Client: The target is tripeptide aminopeptidase from Klebsiella pneumoniae: MDKLLERFLQYVSLDTQSKPGVRQVPSTEGQWKLLRLLQAQLEEMGLVKVTLSEKGTVMGTLPANVEGDIPAIGFISHVDTSPDFSGKNVNPQIVENYRGGDIALGIGDEVLSPVMFPVLHQLLGQTLITTDGKTLLGADDKAGIAEIMTALATLQAKNIPHGDIRVAFTPDEEVGKGAKHFDVEAFDAPLGLYRRRRRGSANWSLKTSTPPR

The starting antibody Fv, with heavy (HC) and light (LC) chains each numbered sequentially, is: VH: DVQLQESGPSLVKPSQTLSLTCSVTGDAITSNTWSWIRKFPGNRLEYMGYVNRNGDADYNPSLKSRISITRDTSKNQYYLDLNSVTTEDTATYYCANKALDYWGQGTLVTVSA VL: DIVLTQSPATLSVTPGNSVSLSCRASQSDYAIVHWYQQKSHESPRLLIKYDFLVHSGIPSRFSGSGSGTDFTLSINSVETEDFGMYFCQQHHNRQYTFGGGTKLEIK

Modelled complex:
Amino acid sequence: MDKLLERFLQYVSLDTQSKPGVRQVPSTEGQWKLLRLLQAQLEEMGLVKVTLSEKGTVMGTLPANVEGDIPAIGFISHVDTSPDFSGKNVNPQIVENYRGGDIALGIGDEVLSPVMFPVLHQLLGQTLITTDGKTLLGADDKAGIAEIMTALATLQAKNIPHGDIRVAFTPDEEVGKGAKHFDVEAFDAPLGLYRRRRRGSANWSLKTSTPPR
Amino acid sequence: DVQLQESGPSLVKPSQTLSLTCSVTGDAITSNTWSWIRKFPGNRLEYMGYVNRNGDADYNPSLKSRISITRDTSKNQYYLDLNSVTTEDTATYYCANKALDYWGQGTLVTVSA
Amino acid sequence: DIVLTQSPATLSVTPGNSVSLSCRASQSDYAIVHWYQQKSHESPRLLIKYDFLVHSGIPSRFSGSGSGTDFTLSINSVETEDFGMYFCQQHHNRQYTFGGGTKLEIK
Repeated sequence: MDKLLERFLQYVSLDTQSKPGVRQVPSTEGQWKLLRLLQAQLEEMGLVKVTLSEKGTVMGTLPANVEGDIPAIGFISHVDTSPDFSGKNVNPQIVENYRGGDIALGIGDEVLSPVMFPVLHQLLGQTLITTDGKTLLGADDKAGIAEIMTALATLQAKNIPHGDIRVAFTPDEEVGKGAKHFDVEAFDAPLGLYRRRRRGSANWSLKTSTPPR
Repeated sequence: DVQLQESGPSLVKPSQTLSLTCSVTGDAITSNTWSWIRKFPGNRLEYMGYVNRNGDADYNPSLKSRISITRDTSKNQYYLDLNSVTTEDTATYYCANKALDYWGQGTLVTVSA
Repeated sequence: DIVLTQSPATLSVTPGNSVSLSCRASQSDYAIVHWYQQKSHESPRLLIKYDFLVHSGIPSRFSGSGSGTDFTLSINSVETEDFGMYFCQQHHNRQYTFGGGTKLEIK
């Protein structure tokens, strides 16, 4: 199984739904479980300075593997899913080699149609992961988490030259608290912050910018 | 596949230094964090510490004053040194990666006069 | 620090029956627990990661669950090769802590 897909399925299996109107951050226990899982995985991958803050932010650094004063690059994703739909008992559906046309969602009559969602025309020949139509898959941003973690593993396995790479995973983005408690100074990524990739795309974008608020 | 193999003495006298080697194949020593674990008579497991990708080590606080974990990237090996051993350090010693999904076969080290 | 207490210390079972092994943390710390099997004269073998994820190559009769301070390893329809020691383990302050173990033996 593709390691990217394997990680994605692992992360969506945890219910990390955020909850509006709660003062506590993270707003739900499920977010803590995914944050601790990510903390452990970063440590297992050999990242250094791995922390989980009292406000539920995981941070870690993949140390440079080249000499020189190369500026660090940062990647950020959030762990929570929208409070609007259940994140329990997610039943993902895998559509290999998408040929176009409607995609049936589970046993109902619900479909994803290219007529309603023209972006599907850009996904021909790709493997797609959908919900069963009854639960929120949480691709935003558990796909981003899986992509970051897979990129870290790939850089190490292929010994690709890089400077310091900072990663962060944050809670409660879907309820407007994603950047509220983020410690920009502790993150220490002067060249930029990963912006979330486009929906349905595996491409990565890097910018020289400060983290969003 | 990653394979780990412990080597070193099976008998060490009290007050001496216990020194073990773990040889790693199937992965570069610099690509992971590597651990030492021991199992005492009576089936108690103790995590001893690790050496990370930068060559930095972190240790179980109960051992911090007498343990050293180091590596040699040219030999693809990492090492355990445990100073001032007593009979209570008699155990089977394992090397493993940080995820603890690859383990060596273990080596029994007996500390006795 | 967190202490992991496994119970029972020994569990006798007739092959074909199902069992549950308990691991209890001394305090709730949003702990994530891993499970290992160790047979006589063998190295520990990872069974379950992150409470519930069955490791590659582990039979589907093994499952894990838990929350708070209480974690369970379940074995449906125990087979003769399943007898041995079982350990739970969790991460605390960048170090690992193991439970005292449960011996699964033939009844």

Consultant: Every structure and effect here is a computational prediction, not a measurement.

Client: Could HC T33→H + LC Y50→T + LC Y96→N cost the binder some grip?

Consultant: Yes, the predicted grip loosens sharply. No reliable pose emerges. HC T33 and LC Y96 only graze the target, whereas LC Y50 lies against target L37 and Q41 and hydrogen-bonds to E44. Losing that tyrosine is a plausible cause, though it isn't isolated.

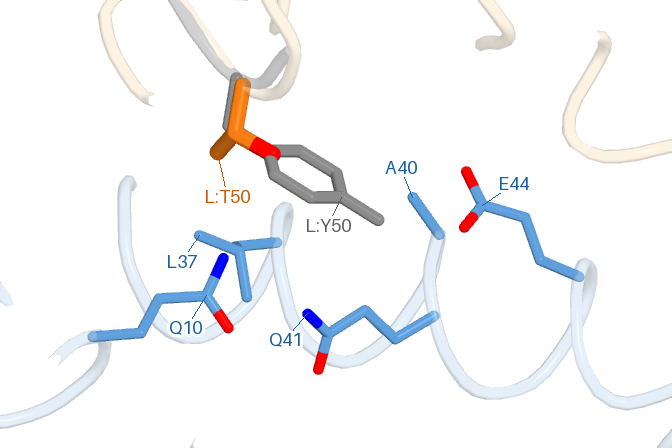
LC Y50→T overlaid on the reference pose near target L37, Q41 and E44, with the old side chain gray, the new orange and target residues blue. Throughout, dashed lines are the polar contacts of just the one model drawn; the text counts only contacts that most of the models share.

Client: True or false: the HC A99→G mutant binds less tightly than the reference, still our starting design.

Consultant: True, it is predicted to bind less tightly. Alanine rests against target E44, which glycine hardly reaches. The methyl group probably supplies useful contact, and glycine may also loosen CDR-H3.

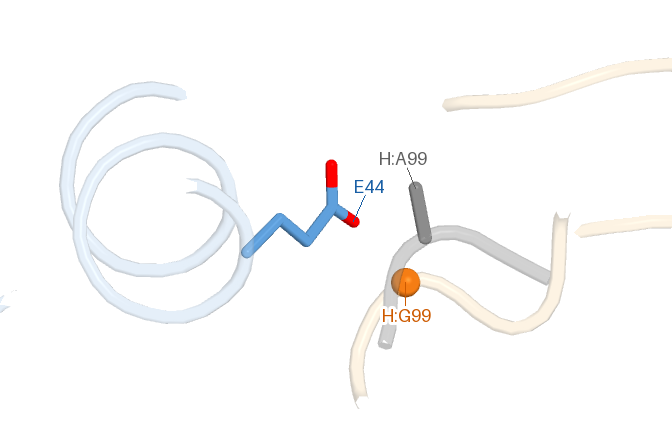
HC A99→G beside target E44.

Client: Would LC L53→F bind less well than the reference?

Consultant: No, it is expected to bind far better, and becomes the reference. Leucine contacts target Q10; phenylalanine also reaches L14 and L37, suggesting that the larger ring covers a hydrophobic patch. HC R53 also gains a hydrogen bond to target H162.

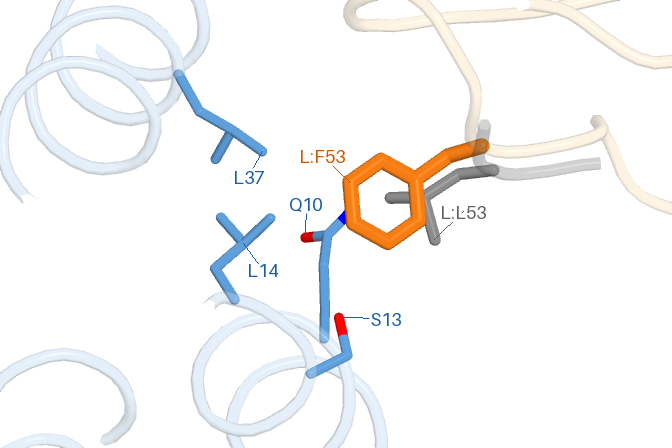
LC L53→F with target Q10, S13, L14 and L37.

Client: Does HC A99→K + LC Y30→W + LC Y50→Q bind less or more avidly?

Consultant: Far less avidly, by prediction. In the reference, HC A99 meets target E44, LC Y30 meets W32, and LC Y50 spans L37, A40, Q41 and E44. The mutant has no trustworthy pose, so its contacts cannot assign blame.

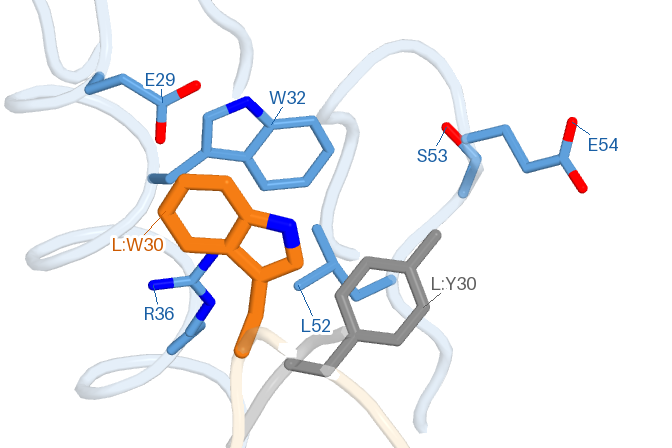
LC Y30→W overlaid on the reference pose near target E29, W32 and R36.

Client: How would LC I32→A change engagement with the target?

Consultant: It greatly weakens modelled engagement. Isoleucine sits against target R36 and L37, while alanine, apparently too short, makes no lasting contact. LC F53 also loses target L14, and HC R53 its bond to H162.

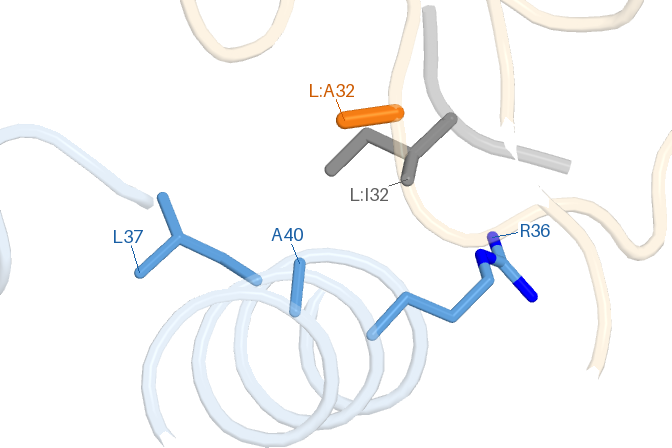
LC I32→A with target R36, L37 and A40.

Client: Could HC T33→P + HC N54→D + LC F52→K cost some grip?

Consultant: No, the predicted grip tightens, making this the reference. HC P33 settles against target E44 and G46, where threonine merely skimmed M45 and G46. HC D54 gives up a hydrogen bond to target A64's backbone and just brushes V48. LC K52 trades contact with target L14 for a hydrogen bond to S13's backbone, while LC F53 loses L37. No single replacement can take the credit.

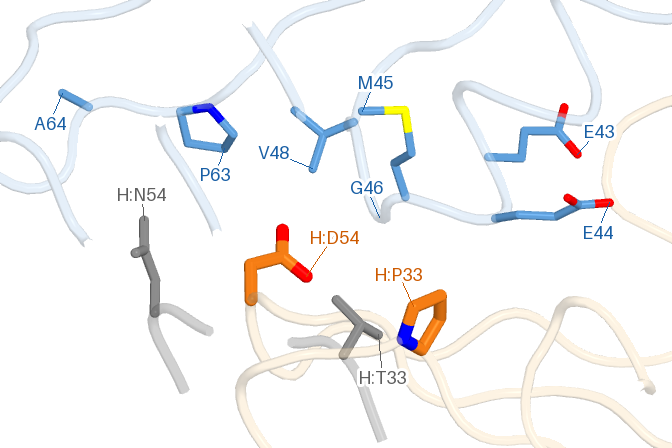
HC T33→P + HC N54→D with target E44, G46, V48 and A64.

Client: True or false: HC N52→E + HC R53→G + LC D51→S binds less tightly than the reference.

Consultant: True, far less tightly in the prediction. No dependable pose forms. The original HC residues both contact target G46, HC R53 hydrogen-bonds to Q156, and LC D51 forms a salt bridge with K33. Any of these losses could matter.

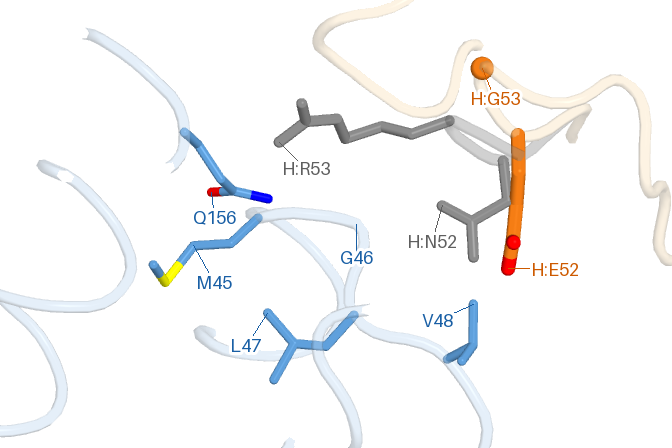
HC N52→E + HC R53→G overlaid on the reference pose near target G46 and Q156.

Client: Would HC R53→S alone bind less well?

Consultant: No, it is expected to bind about as well, so the reference stays. Serine drops arginine's contact with target Q156 but hydrogen-bonds to G46's backbone, which may compensate. The long, charged side chain seems dispensable.

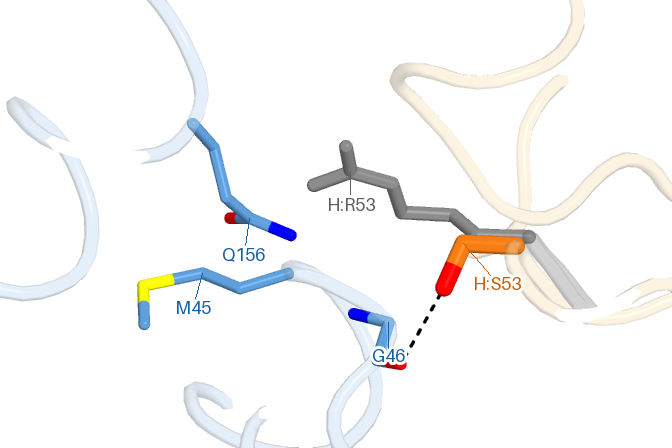
HC R53→S with target M45, G46 and Q156.

Client: Is HC R53→F + LC F53→L + LC Y96→R a less or more avid binder?

Consultant: Much less avid, as modelled. HC F53 adds contact with target L62 and P63 but loses the hydrogen bond to Q156. LC R96, like tyrosine, only grazes target E44. LC L53 scarcely reaches target Q10, whereas phenylalanine covers Q10, S13 and L14. Undoing that earlier gain probably contributes.

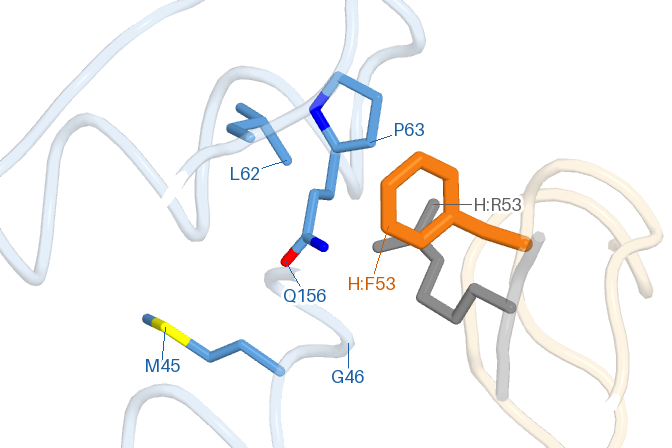
HC R53→F with target G46, L62, P63 and Q156.

Client: How would LC H92→L change engagement?

Consultant: It leaves predicted engagement about unchanged, and isn't kept. Histidine has no persistent contact, and leucine just brushes target R36, so the position looks peripheral. LC D29 loses a salt bridge to R36 and LC I32 loses L37, without evident cost.

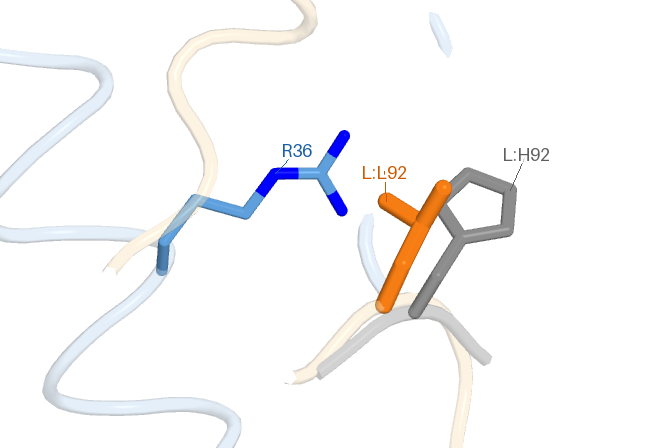
LC H92→L beside target R36.

Client: Could HC R53→K cost some grip?

Consultant: No, the computed grip stays much as before, and arginine remains. Lysine preserves the positive charge, the contact with target G46 and the hydrogen bond to Q156, which fits a tolerant position.

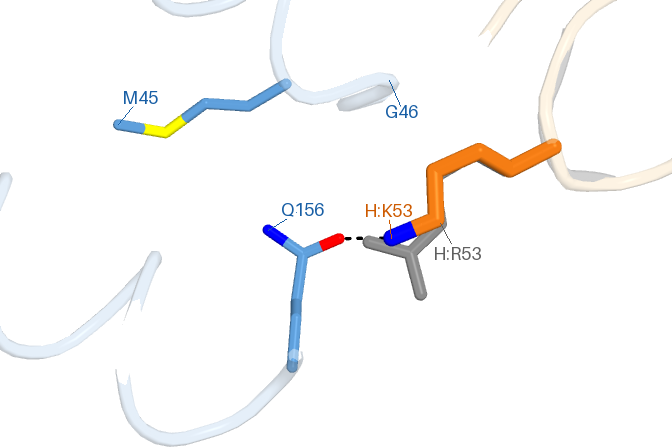
HC R53→K with target M45, G46 and Q156.

Client: True or false: LC Y50→R binds less tightly than the reference.

Consultant: True, it is predicted to bind far less tightly. Arginine keeps target L37 but abandons Q41 and the hydrogen bond to E44, bonding to Q10 instead. LC K49's salt bridge switches from target E44 to E6, and LC I32 loses R36. Tyrosine's ring and hydroxyl seem to hold the binder in register.

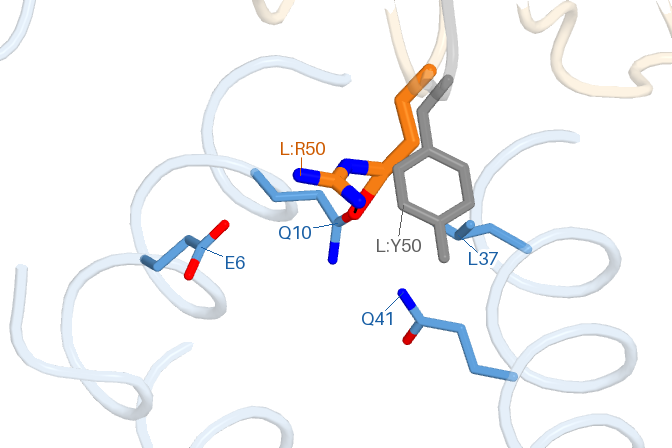
LC Y50→R, with the reference overlaid on the new pose, near target E6, Q10, L37 and Q41.

Client: Would LC Y30→H + LC I32→L + LC R94→H bind less well?

Consultant: No, it is expected to bind better, and becomes the reference. Both histidines keep their predecessors' contacts and add hydrogen bonds, LC H30 to target E29 and LC H94 to E43. LC L32 retains target R36 and L37 and adds K33. HC K98 gains a salt bridge to target E43, and LC H91 hydrogen-bonds to R36. The benefit belongs to the set.

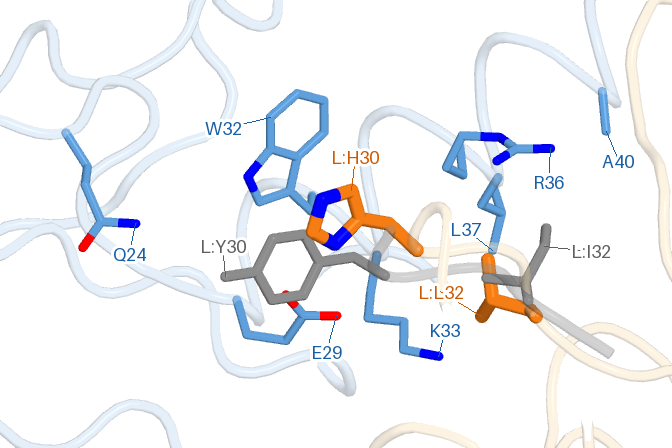
LC Y30→H + LC I32→L with target E29, W32, K33, R36 and L37.

Client: Does LC A31→Q + LC L32→G + LC Y50→V bind less or more avidly?

Consultant: Far less avidly, the prediction says. LC Q31 touches target R36 but loses alanine's backbone hydrogen bond to K33. LC G32 loses target R36 and L37, and LC V50 keeps only L37. LC K49's salt bridge to target E44 also goes. This echoes the earlier losses at LC 32 and 50.

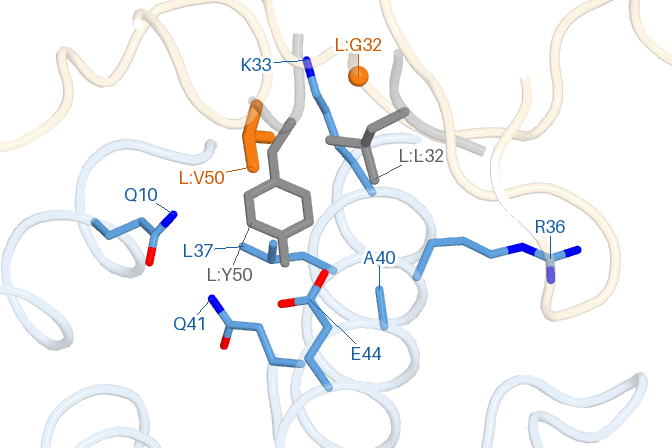
LC Y50→V + LC L32→G with target K33, R36, L37, Q41 and E44.

Client: Which design is best overall?

Consultant: The current reference, carrying HC T33→P + HC N54→D + LC Y30→H + LC I32→L + LC F52→K + LC L53→F + LC R94→H. It is predicted to bind far better than the start, with a confidently modelled interface: VH: DVQLQESGPSLVKPSQTLSLTCSVTGDAITSNPWSWIRKFPGNRLEYMGYVNRDGDADYNPSLKSRISITRDTSKNQYYLDLNSVTTEDTATYYCANKALDYWGQGTLVTVSA VL: DIVLTQSPATLSVTPGNSVSLSCRASQSDHALVHWYQQKSHESPRLLIKYDKFVHSGIPSRFSGSGSGTDFTLSINSVETEDFGMYFCQQHHNHQYTFGGGTKLEIK

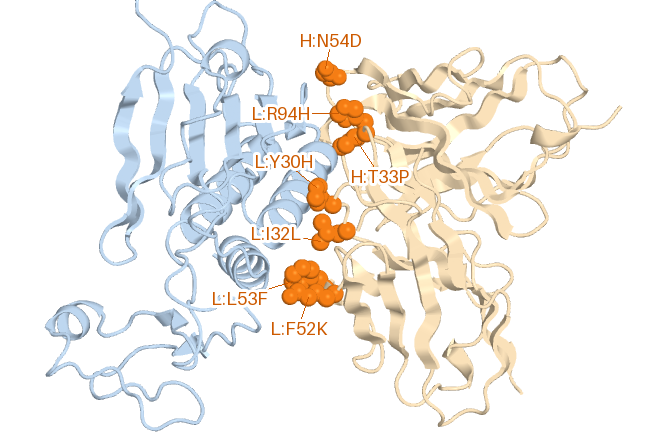
The final complex, with the target pale blue, the binder pale orange and changed side chains as orange spheres.

Client: What does this target want from a binder?

Consultant: The predictions favor light-chain coverage of the target helix running from E29 to E44 and the neighboring patch around L14. That means a large aliphatic residue at LC 32 against target R36 and L37, tyrosine at LC 50 reaching E44, and phenylalanine at LC 53 over Q10, S13 and L14. HC A99 adds a small, useful contact with target E44.

Complementary charges surround that core, though none is tested alone: LC D51 with target K33, LC K49 with E44, and HC K98 with E43. HC P33, LC K52 and the histidines at LC 30 and 94 are favored only within their sets. HC 53 tolerates serine or lysine, and LC 92 leucine.

The predictions argue against shrinking LC 32, replacing LC Y50, returning LC 53 to leucine, or putting glycine at HC 99.